Engineer: The target is the CheY chemotaxis protein, or a CheY-like receiver (REC) domain, from Natrialbaceae.

Target sequence: MDSTQTQTKTGQRTGNSSLDILLVEDNPGDIRLTREALTEADLEYSLDVFTNGENVLHYLSENVPQPYPDLVFLDLDLPGKDGDEILETMRDDSQLRNLPVIVLTSSESREDIRRCYEATANAYVTKPTDHDRFITIMESIAQFWVEQAELPPDP

Starting minibinder: QKIKDKEEQERIKKLLEKAADRLEKYIIKNPEDREEIKEAIEEVREMIKKLDLDVLIEKLKSEANKKENPLVSLIYSILYQLLNQYYRELNN

Backbone model:
């Protein structure tokens, strides 16, 4: 079994629809803080959690995901597949290549940051050690993507 | 890859300016970082105004890598990501 569902919705994204988030993270504390951040953002959301890289790749490759995620948080420090491999696989798939992926890491190494951008991560966030700051950063990301997901296509 | 159509470049710059406005709205609510966030957003607006998109994309990447404040780094990262996404959509 490779995912934990907190909420499920159906249908297409519209104005006050929920934000569908896929979180790839094996640290229970960080999972809990992410849920807290999403709750603090006062959002309707669903959160699918995968704790293993091979399981998330299997899930993403079978069919179009349901619900199709609006945002992926990807922790590089996972058992199973390397986060770079996950990113490369997503970017090679025509159905997945445009999914926004925010990489989370404990590393402050500028070389690790550079490698994530070369692997076409959408953004790279060093996890703060302060829990309140972690919650605030995650809340801000979620708030931004709610508005981004609600924008009509620009002709 | 370069974006050569002048109209498309202006359209993308407008989208980036709107994204910068949304970033200011949502990220500035962190009171510890308000001054730094406002400064970063103004720098981004100036970069969008002044730079061709090919230069802008490299500059956004460079600034994201340089910033120690995670929220400021995030601002540049998101804008870099959006511009890369527009490039990929144009080439599909």
């Amino acid at each position: 079994m490779d995912s934990t569902q907190t909420q499920t919705k159906t249908g297409q994204r519209t104005g006050n629809s929920s934000l569908d988030i896929l979180l790839v993270e094996d640290n229970p504390g960080d999972i809990r803080l992410t849920r807290e951040a999403l709750t603090e953002a006062d959002l309707e959301y669903s959160l699918d959690v995968f704790t293993n890289g091979e399981n998330v790749l299997h899930y993403l490759s079978e069919n179009v995901p349901q619900p199709y995620p609006d945002l992926v948080f990807l922790d590089l420090d996972l058992p199973g597949k390397d986060g770079d491999e996950i990113l490369e696989t997503m970017r090679d798939d025509s159905q997945l290549r445009n999914l926004p992926v925010i990489v989370l890491t404990s590393s402050e190494s500028r070389e690790d940051i550079r490698r994530c951008y070369e692997a076409t991560a959408n953004a790279y966030v060093t996890k703060p050690t302060d829990h309140d700051r972690f919650i605030t950063i995650m809340e801000s990301i979620a708030q931004f993507w709610v508005e981004q997901a609600e924008l009509p296509p620009d002709p | 890859q370069k974006i050569k159509d002048k109209e498309e470049q202006e359209r993308i710059k407008k989208l980036l300016e709107k994204a910068a406005d949304r970033l200011e709205k949502y990220i500035i609510k962190n009171p510890e970082d308000r001054e730094e966030i406002k400064e970063a957003i103004e720098e981004v607006r100036e970069m969008i105004k002044k730079l061709d998109l090919d230069v802008l994309i490299e500059k956004l990447k460079s600034e994201a890598n340089k910033k120690e404040n995670p929220l400021v780094s995030l601002i540049y990262s998101i804008l870099y990501q959006l511009l890369n996404q527009y490039y990929r959509e144009l080439n599909n």

Analyst: All structures and binding effects here are computed rather than measured, so they may be mistaken.

Engineer: The first candidate combines L15I and R22E in the binder's first helix. Leu15 rests against the target's Asp154, while Arg22 lies against its Phe144 and Glu147 and hydrogen-bonds to its Gln148. Does the pair leave binding unchanged?

Analyst: No, predicted binding goes down, and the starting sequence remains the working design. The candidate has no reliable placement on the target. A glutamate beside the target's Glu147 could be repelled, but neither substitution is tested alone.

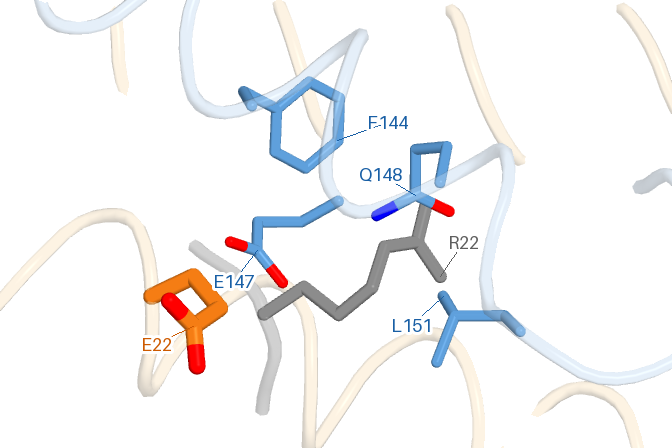
R22E near the target's Phe144, Glu147 and Gln148, with the old side chain gray, the new one orange and target residues blue. Only one of the repeated predictions is pictured each time, with dashes for its possible hydrogen bonds; the description keeps to bonds found in a majority of the models.

Engineer: Glu89, in the binder's fourth helix, makes no lasting contact with the target. Is E89S favourable or unfavourable for binding?

Analyst: Neither; it looks neutral in the prediction and is not kept. Ser89 only grazes the target's Pro153. A few contacts disappear elsewhere, including the hydrogen bond from binder Arg22 to target Gln148, without evident cost.

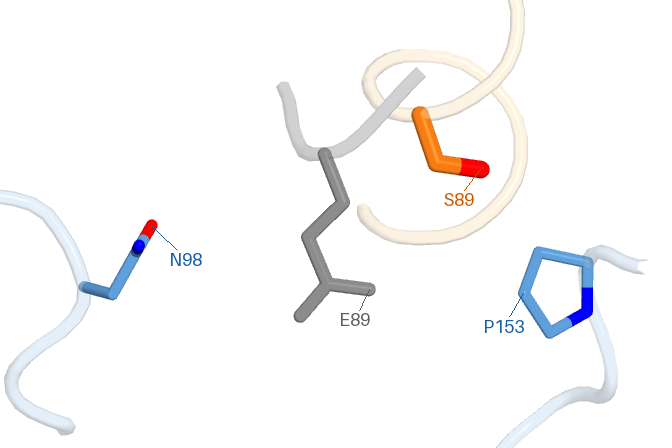
E89S with the target's Asn98 and Pro153.

Engineer: Binder Tyr26, in the first helix, lies against the target's Gln143, Phe144 and Glu147, and hydrogen-bonds to that glutamate. Is the Y26F candidate predicted to be the better binder?

Analyst: No, it is predicted comparable, so tyrosine stays. Phe26 loses the hydrogen bond but keeps those neighbours, and adds packing and a backbone hydrogen bond with target Ser140. Binder Lys25 also forms a salt bridge with Glu147. The hydroxyl seems dispensable when the ring remains.

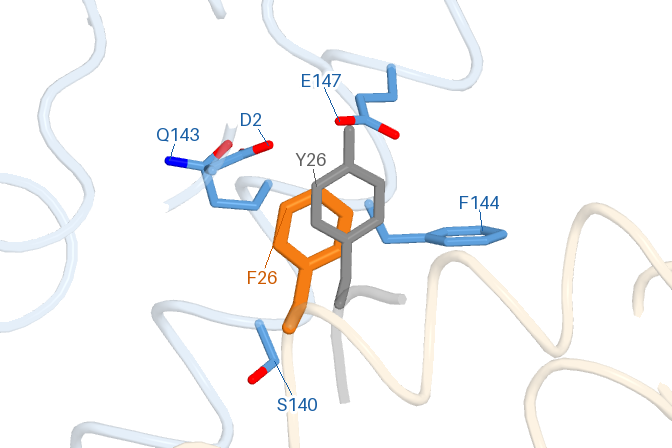
Y26F with the target's Ser140, Gln143, Phe144 and Glu147.

Engineer: I'm thinking about E68D, in a binder loop where Glu68 just brushes the target's Arg110. Worth it?

Analyst: Not for binding; no change is expected, and it is set aside. The shorter Asp68 has no persistent partner, and binder Asn65 loses its packing with target Tyr117. The original brush with the arginine probably contributes little.

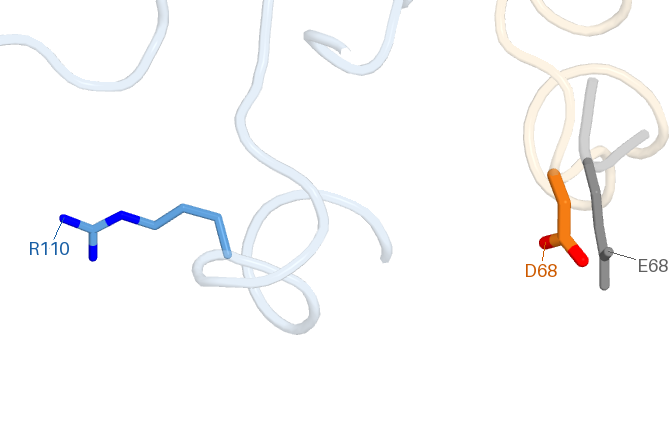
E68D with the target's Arg110.

Engineer: Leu82, in the binder's fourth helix, lightly touches the target's Phe144 and Gln148. Is L82H predicted to improve on the working design?

Analyst: No, it is a predicted step backward and is dropped. The complex has no dependable arrangement, so there are no new contacts to interpret. A polar ring may be poorly suited to a position bordering the hydrophobic Phe144.

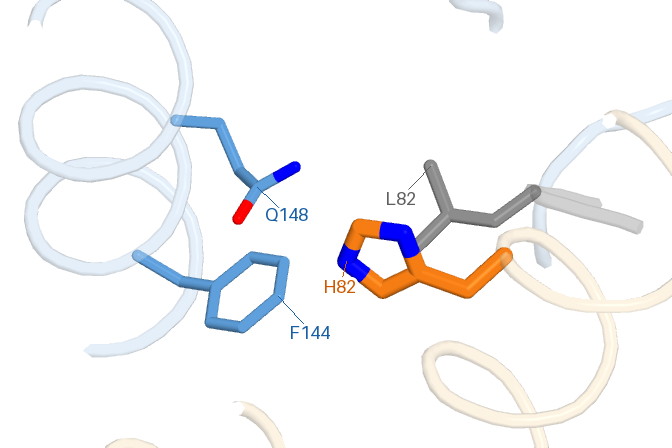
L82H with the target's Phe144 and Gln148.

Engineer: Ser73, in the same binder helix, only just reaches Tyr124 on a target strand. Does S73Q favour binding or disfavour it?

Analyst: It favours predicted binding by a large margin, and this becomes the working design. Gln73 lies against Tyr124 and hydrogen-bonds to both the backbone and side chain of target Thr126. Binder Ser77 and Gln81 gain hydrogen bonds to the target backbone at Tyr124 and Val101, respectively, and binder Ala19 meets target Phe144. The longer amide probably reaches polar groups that serine cannot, helping seat the helix along the strand.

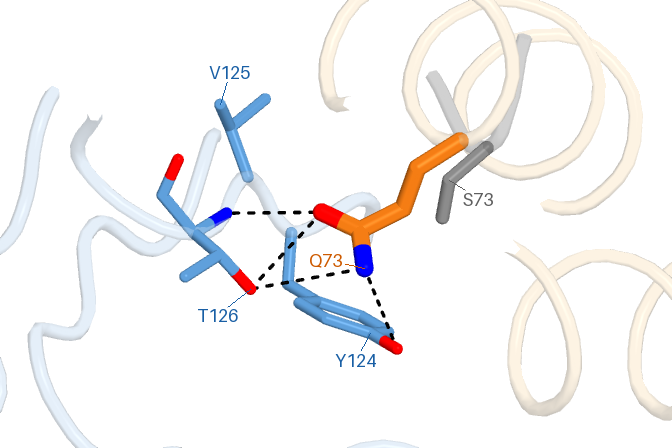
S73Q with the target's Tyr124, Val125 and Thr126.

Engineer: Ile27, in the binder's first helix, makes glancing contact with the target's Ser140. Does I27H leave binding unchanged?

Analyst: No, binding is predicted to fall, so it is not adopted. His27 finds no consistent partner, and the binder settles differently. Its Ala19 and Arg22 leave target Phe144 for Leu151, and Arg22 also loses its packing with target Glu147. The ring may fit poorly here and displace the helix.

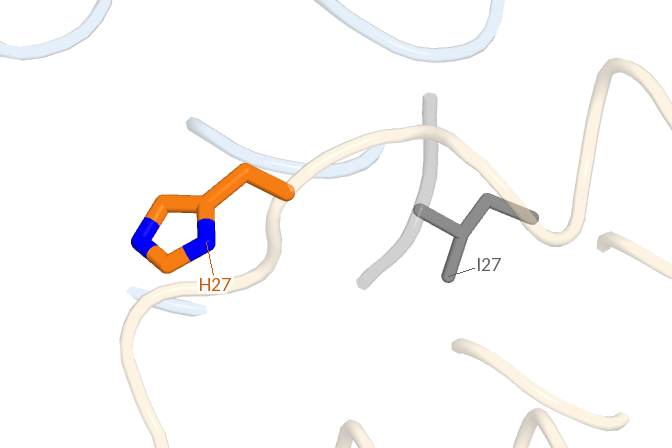
I27H, with the old binder overlaid on the new pose and no target residue near enough to draw.

Engineer: Binder Arg22 lies against the target's Phe144 and Glu147 and hydrogen-bonds to its Gln148, while binder Leu82 now sits against Phe144. Are R22K and L82V together favourable or unfavourable?

Analyst: Neither; the pair is predicted to be neutral, and both are left out. Lys22 gives up Phe144 and Gln148 but forms a salt bridge with Glu147, and Val82 still meets Phe144. Retaining a positive charge at one site and an aliphatic group at the other may suffice, though opposing effects could be cancelling.

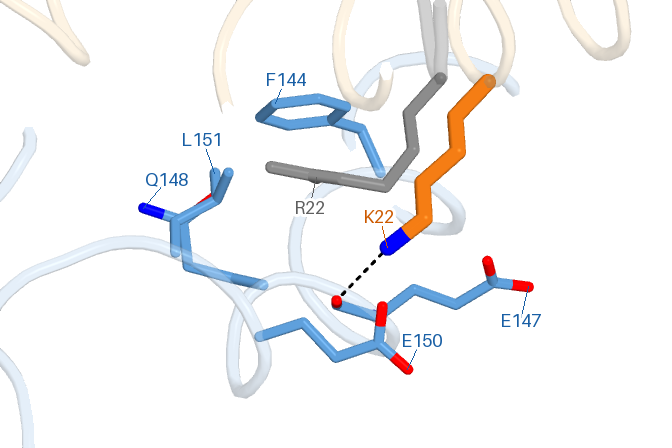
R22K with the target's Phe144, Glu147 and Gln148.

Engineer: Leu23, in the binder's first helix, also presses against the target's Phe144. Is the L23Y candidate predicted to bind better?

Analyst: No, it is predicted to be far worse, and leucine stays. No trustworthy binding arrangement emerges. My inference is that this spot needs a closely fitting hydrophobic side chain, and tyrosine is both bulkier and more polar.

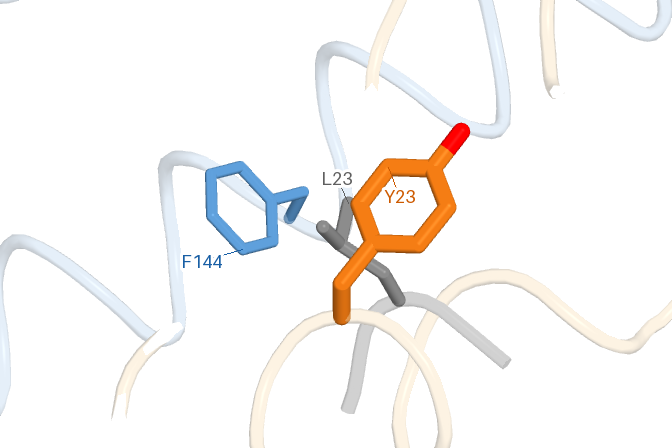
L23Y with the target's Phe144.

Engineer: What about I78K? Ile78, in the binder's fourth helix, nestles against the target's Phe144 and Trp145. Worth making?

Analyst: Probably not; a large fall in binding is predicted, and it is discarded. Lys78 keeps Phe144 and hydrogen-bonds to target Gln148, but loses Trp145. The binder repositions, pulling its Ala19 and Arg22 off Phe144. A new hydrogen bond probably cannot repay the cost of bringing a charge into this aromatic patch.

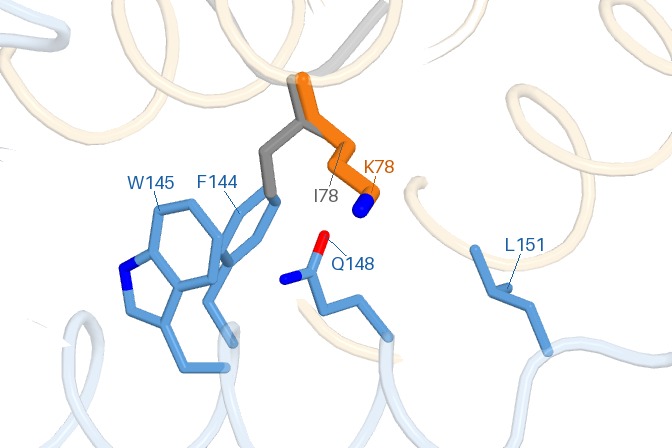
I78K, with the old binder overlaid on the new pose, near the target's Phe144, Trp145 and Gln148.

Engineer: Tyr80, further along that binder helix, contacts the target's Tyr117 and Ala121. Would Y80H be an improvement on the working design?

Analyst: No, the two are predicted to be roughly equal, so Tyr80 remains. His80 keeps Ala121 and loses Tyr117. Binder Ala64 and Asn65 pick up contacts with target Tyr124, while binder Ala19 leaves target Phe144. Either these changes balance or the larger ring adds little.

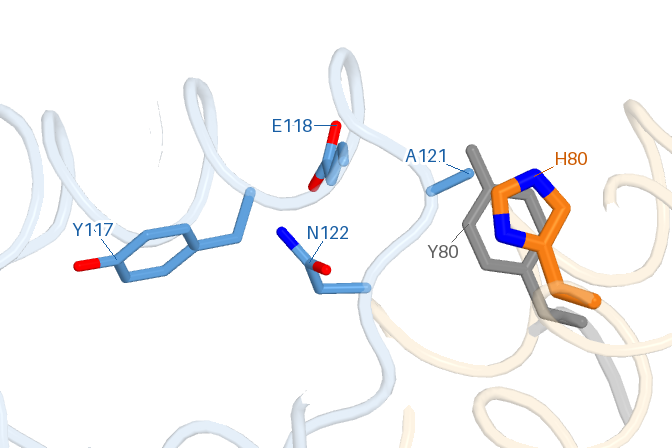
Y80H with the target's Tyr117 and Ala121.

Engineer: This candidate pairs I27T with Q81M. Binder Ile27 skims the target's Ser140. Binder Gln81, in the fourth helix, touches the target's Asn122 and hydrogen-bonds to the backbone of its Val101. Does the pair favour or disfavour binding?

Analyst: It favours binding in the prediction, and both substitutions join the working design. Thr27 only brushes the target's Thr136 and Ser140. Met81 loses the hydrogen bond but fits among the target's Pro100, Ala121, Asn122, Ala123 and Trp145. A flexible, nonpolar side chain plausibly suits that largely hydrophobic pocket, but the gain can only be assigned to the pair.

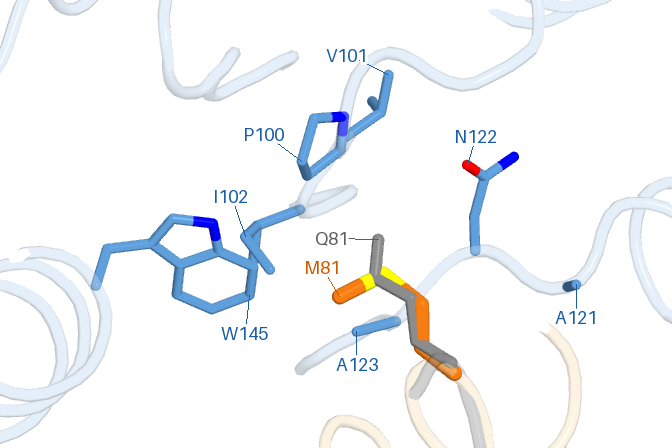
Q81M with the target's Pro100, Val101, Ala121, Asn122, Ala123 and Trp145.

Engineer: Leu71, early in the binder's fourth helix, rests on Thr136 and Ile137 of a target helix. Does L71F leave binding unchanged?

Analyst: No, predicted binding goes up, and the working design takes on Phe71. It keeps both contacts and extends to target Arg133. Binder Pro70 gains contact with target Pro128, while binder Tyr80 loses target Ala121. The broader ring probably covers this stretch of helix more fully.

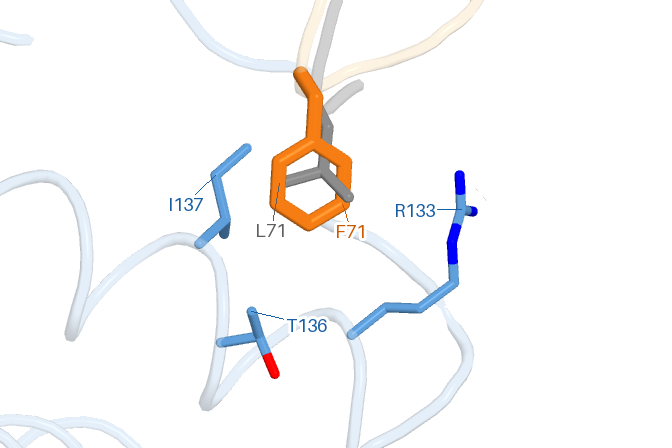
L71F with the target's Arg133, Thr136 and Ile137.

Engineer: Asp54, in the binder's third helix, has no regular partner on the target. Is D54E favourable or unfavourable?

Analyst: Neither; the prediction looks neutral, and aspartate stays. Glu54 does not engage the target either. Lengthening a side chain away from the interface while keeping its charge would be expected to matter little.

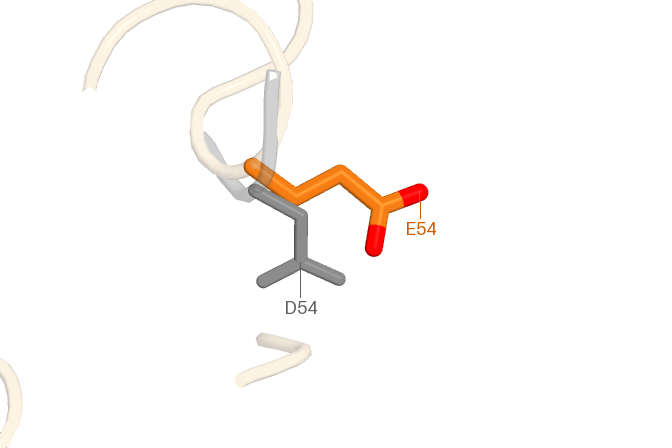
D54E, with no target residue close enough to show.

Engineer: Back to binder Leu23, against the target's Phe144. Is the L23T candidate predicted to be the better binder?

Analyst: No, it is predicted worse and is not carried forward. Thr23 hardly reaches Phe144. Being shorter and more polar, it probably leaves part of the space that leucine fills empty.

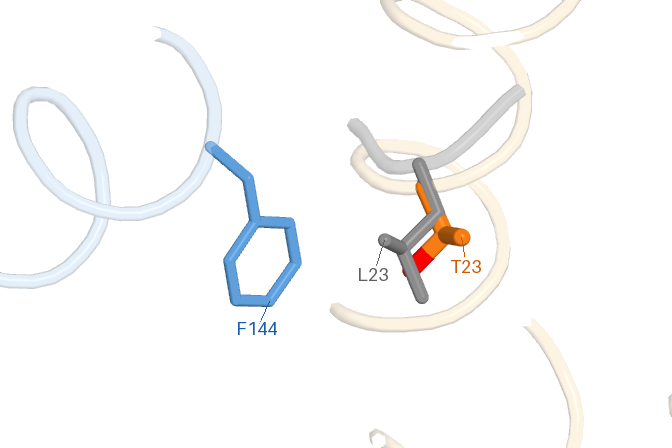
L23T with the target's Phe144.

Engineer: I'm considering L90F, near the end of the binder's fourth helix, where Leu90 makes no sustained target contact. Worth it?

Analyst: Not for binding; no change is predicted, so the working design stands. Phe90 also stays clear of the target. Extra hydrophobic surface presumably offers nothing without a partner to cover.

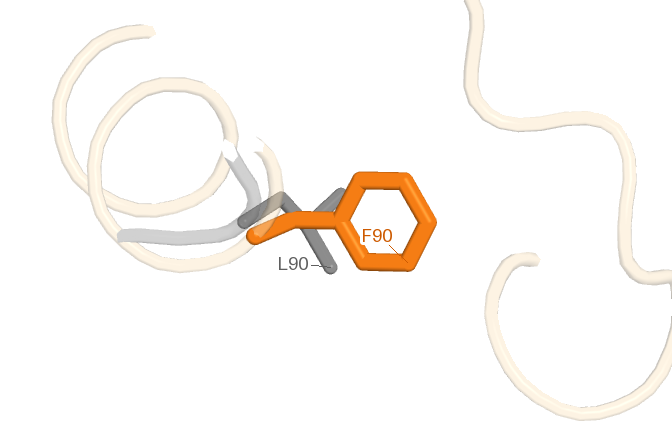
L90F, with no target residue within drawing range.

Engineer: The working design still has Leu23 against the target's Phe144. Is L23F predicted to be an improvement?

Analyst: No, the prediction is a step backward, and Leu23 is retained. Phe23 still contacts Phe144. Elsewhere, binder Leu74 loses target Val125, while binder Pro70 and Tyr80 gain target Ile137 and Ala121, respectively. These contacts do not clearly explain the decline. With tyrosine and threonine also faring worse, leucine's size and shape seem to matter as well as its hydrophobicity.

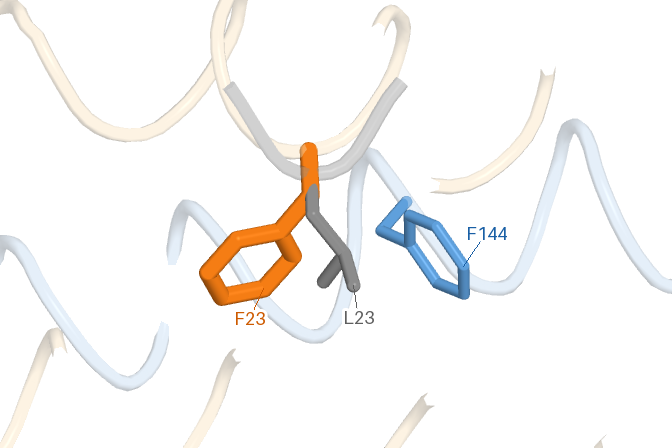
L23F with the target's Phe144.

Engineer: Which design is best overall?

Analyst: The one carrying I27T, L71F, S73Q and Q81M. It is predicted to bind far better than the starting design, with a confidently modelled interface.

Final sequence: QKIKDKEEQERIKKLLEKAADRLEKYTIKNPEDREEIKEAIEEVREMIKKLDLDVLIEKLKSEANKKENPFVQLIYSILYMLLNQYYRELNN

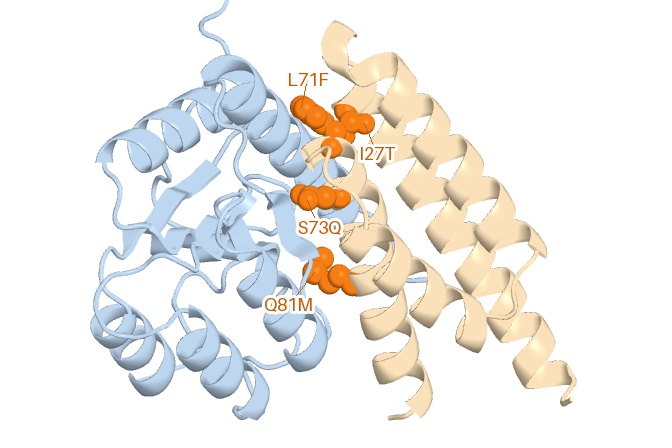
The final complex, with the target pale blue, the binder pale orange and side chains that differ from the start as orange spheres.

Engineer: What does this target want from a binder?

Analyst: The predictions favour well-fitted hydrophobic side chains around the target's Phe144 and Trp145: leucine at binder position 23, isoleucine at 78 and an aliphatic residue at 82. Along the target's strand, they favour glutamine at binder position 73, hydrogen-bonding to Thr126, which gives the largest predicted gain. They also favour phenylalanine at 71, across the target's Arg133, Thr136 and Ile137, and methionine at 81, beside its Pro100 and Trp145, though that methionine is only tested together with threonine at 27.

Around this core, the modelled binder matches the target's charges, with Arg11, Lys25 and Lys29 meeting the target's Asp154, Glu147 and Glu139, and Asp33 meeting its Arg133. Those pairings are not tested directly. Either tyrosine or phenylalanine serves at binder position 26, and a positive charge appears compatible with 22.

The predictions argue against lysine at binder position 78, histidine at 27 or 82, aromatic rings or threonine at 23 and, less certainly, glutamate at 22. The substitutions tried at 54, 68, 80, 89 and 90 make little predicted difference.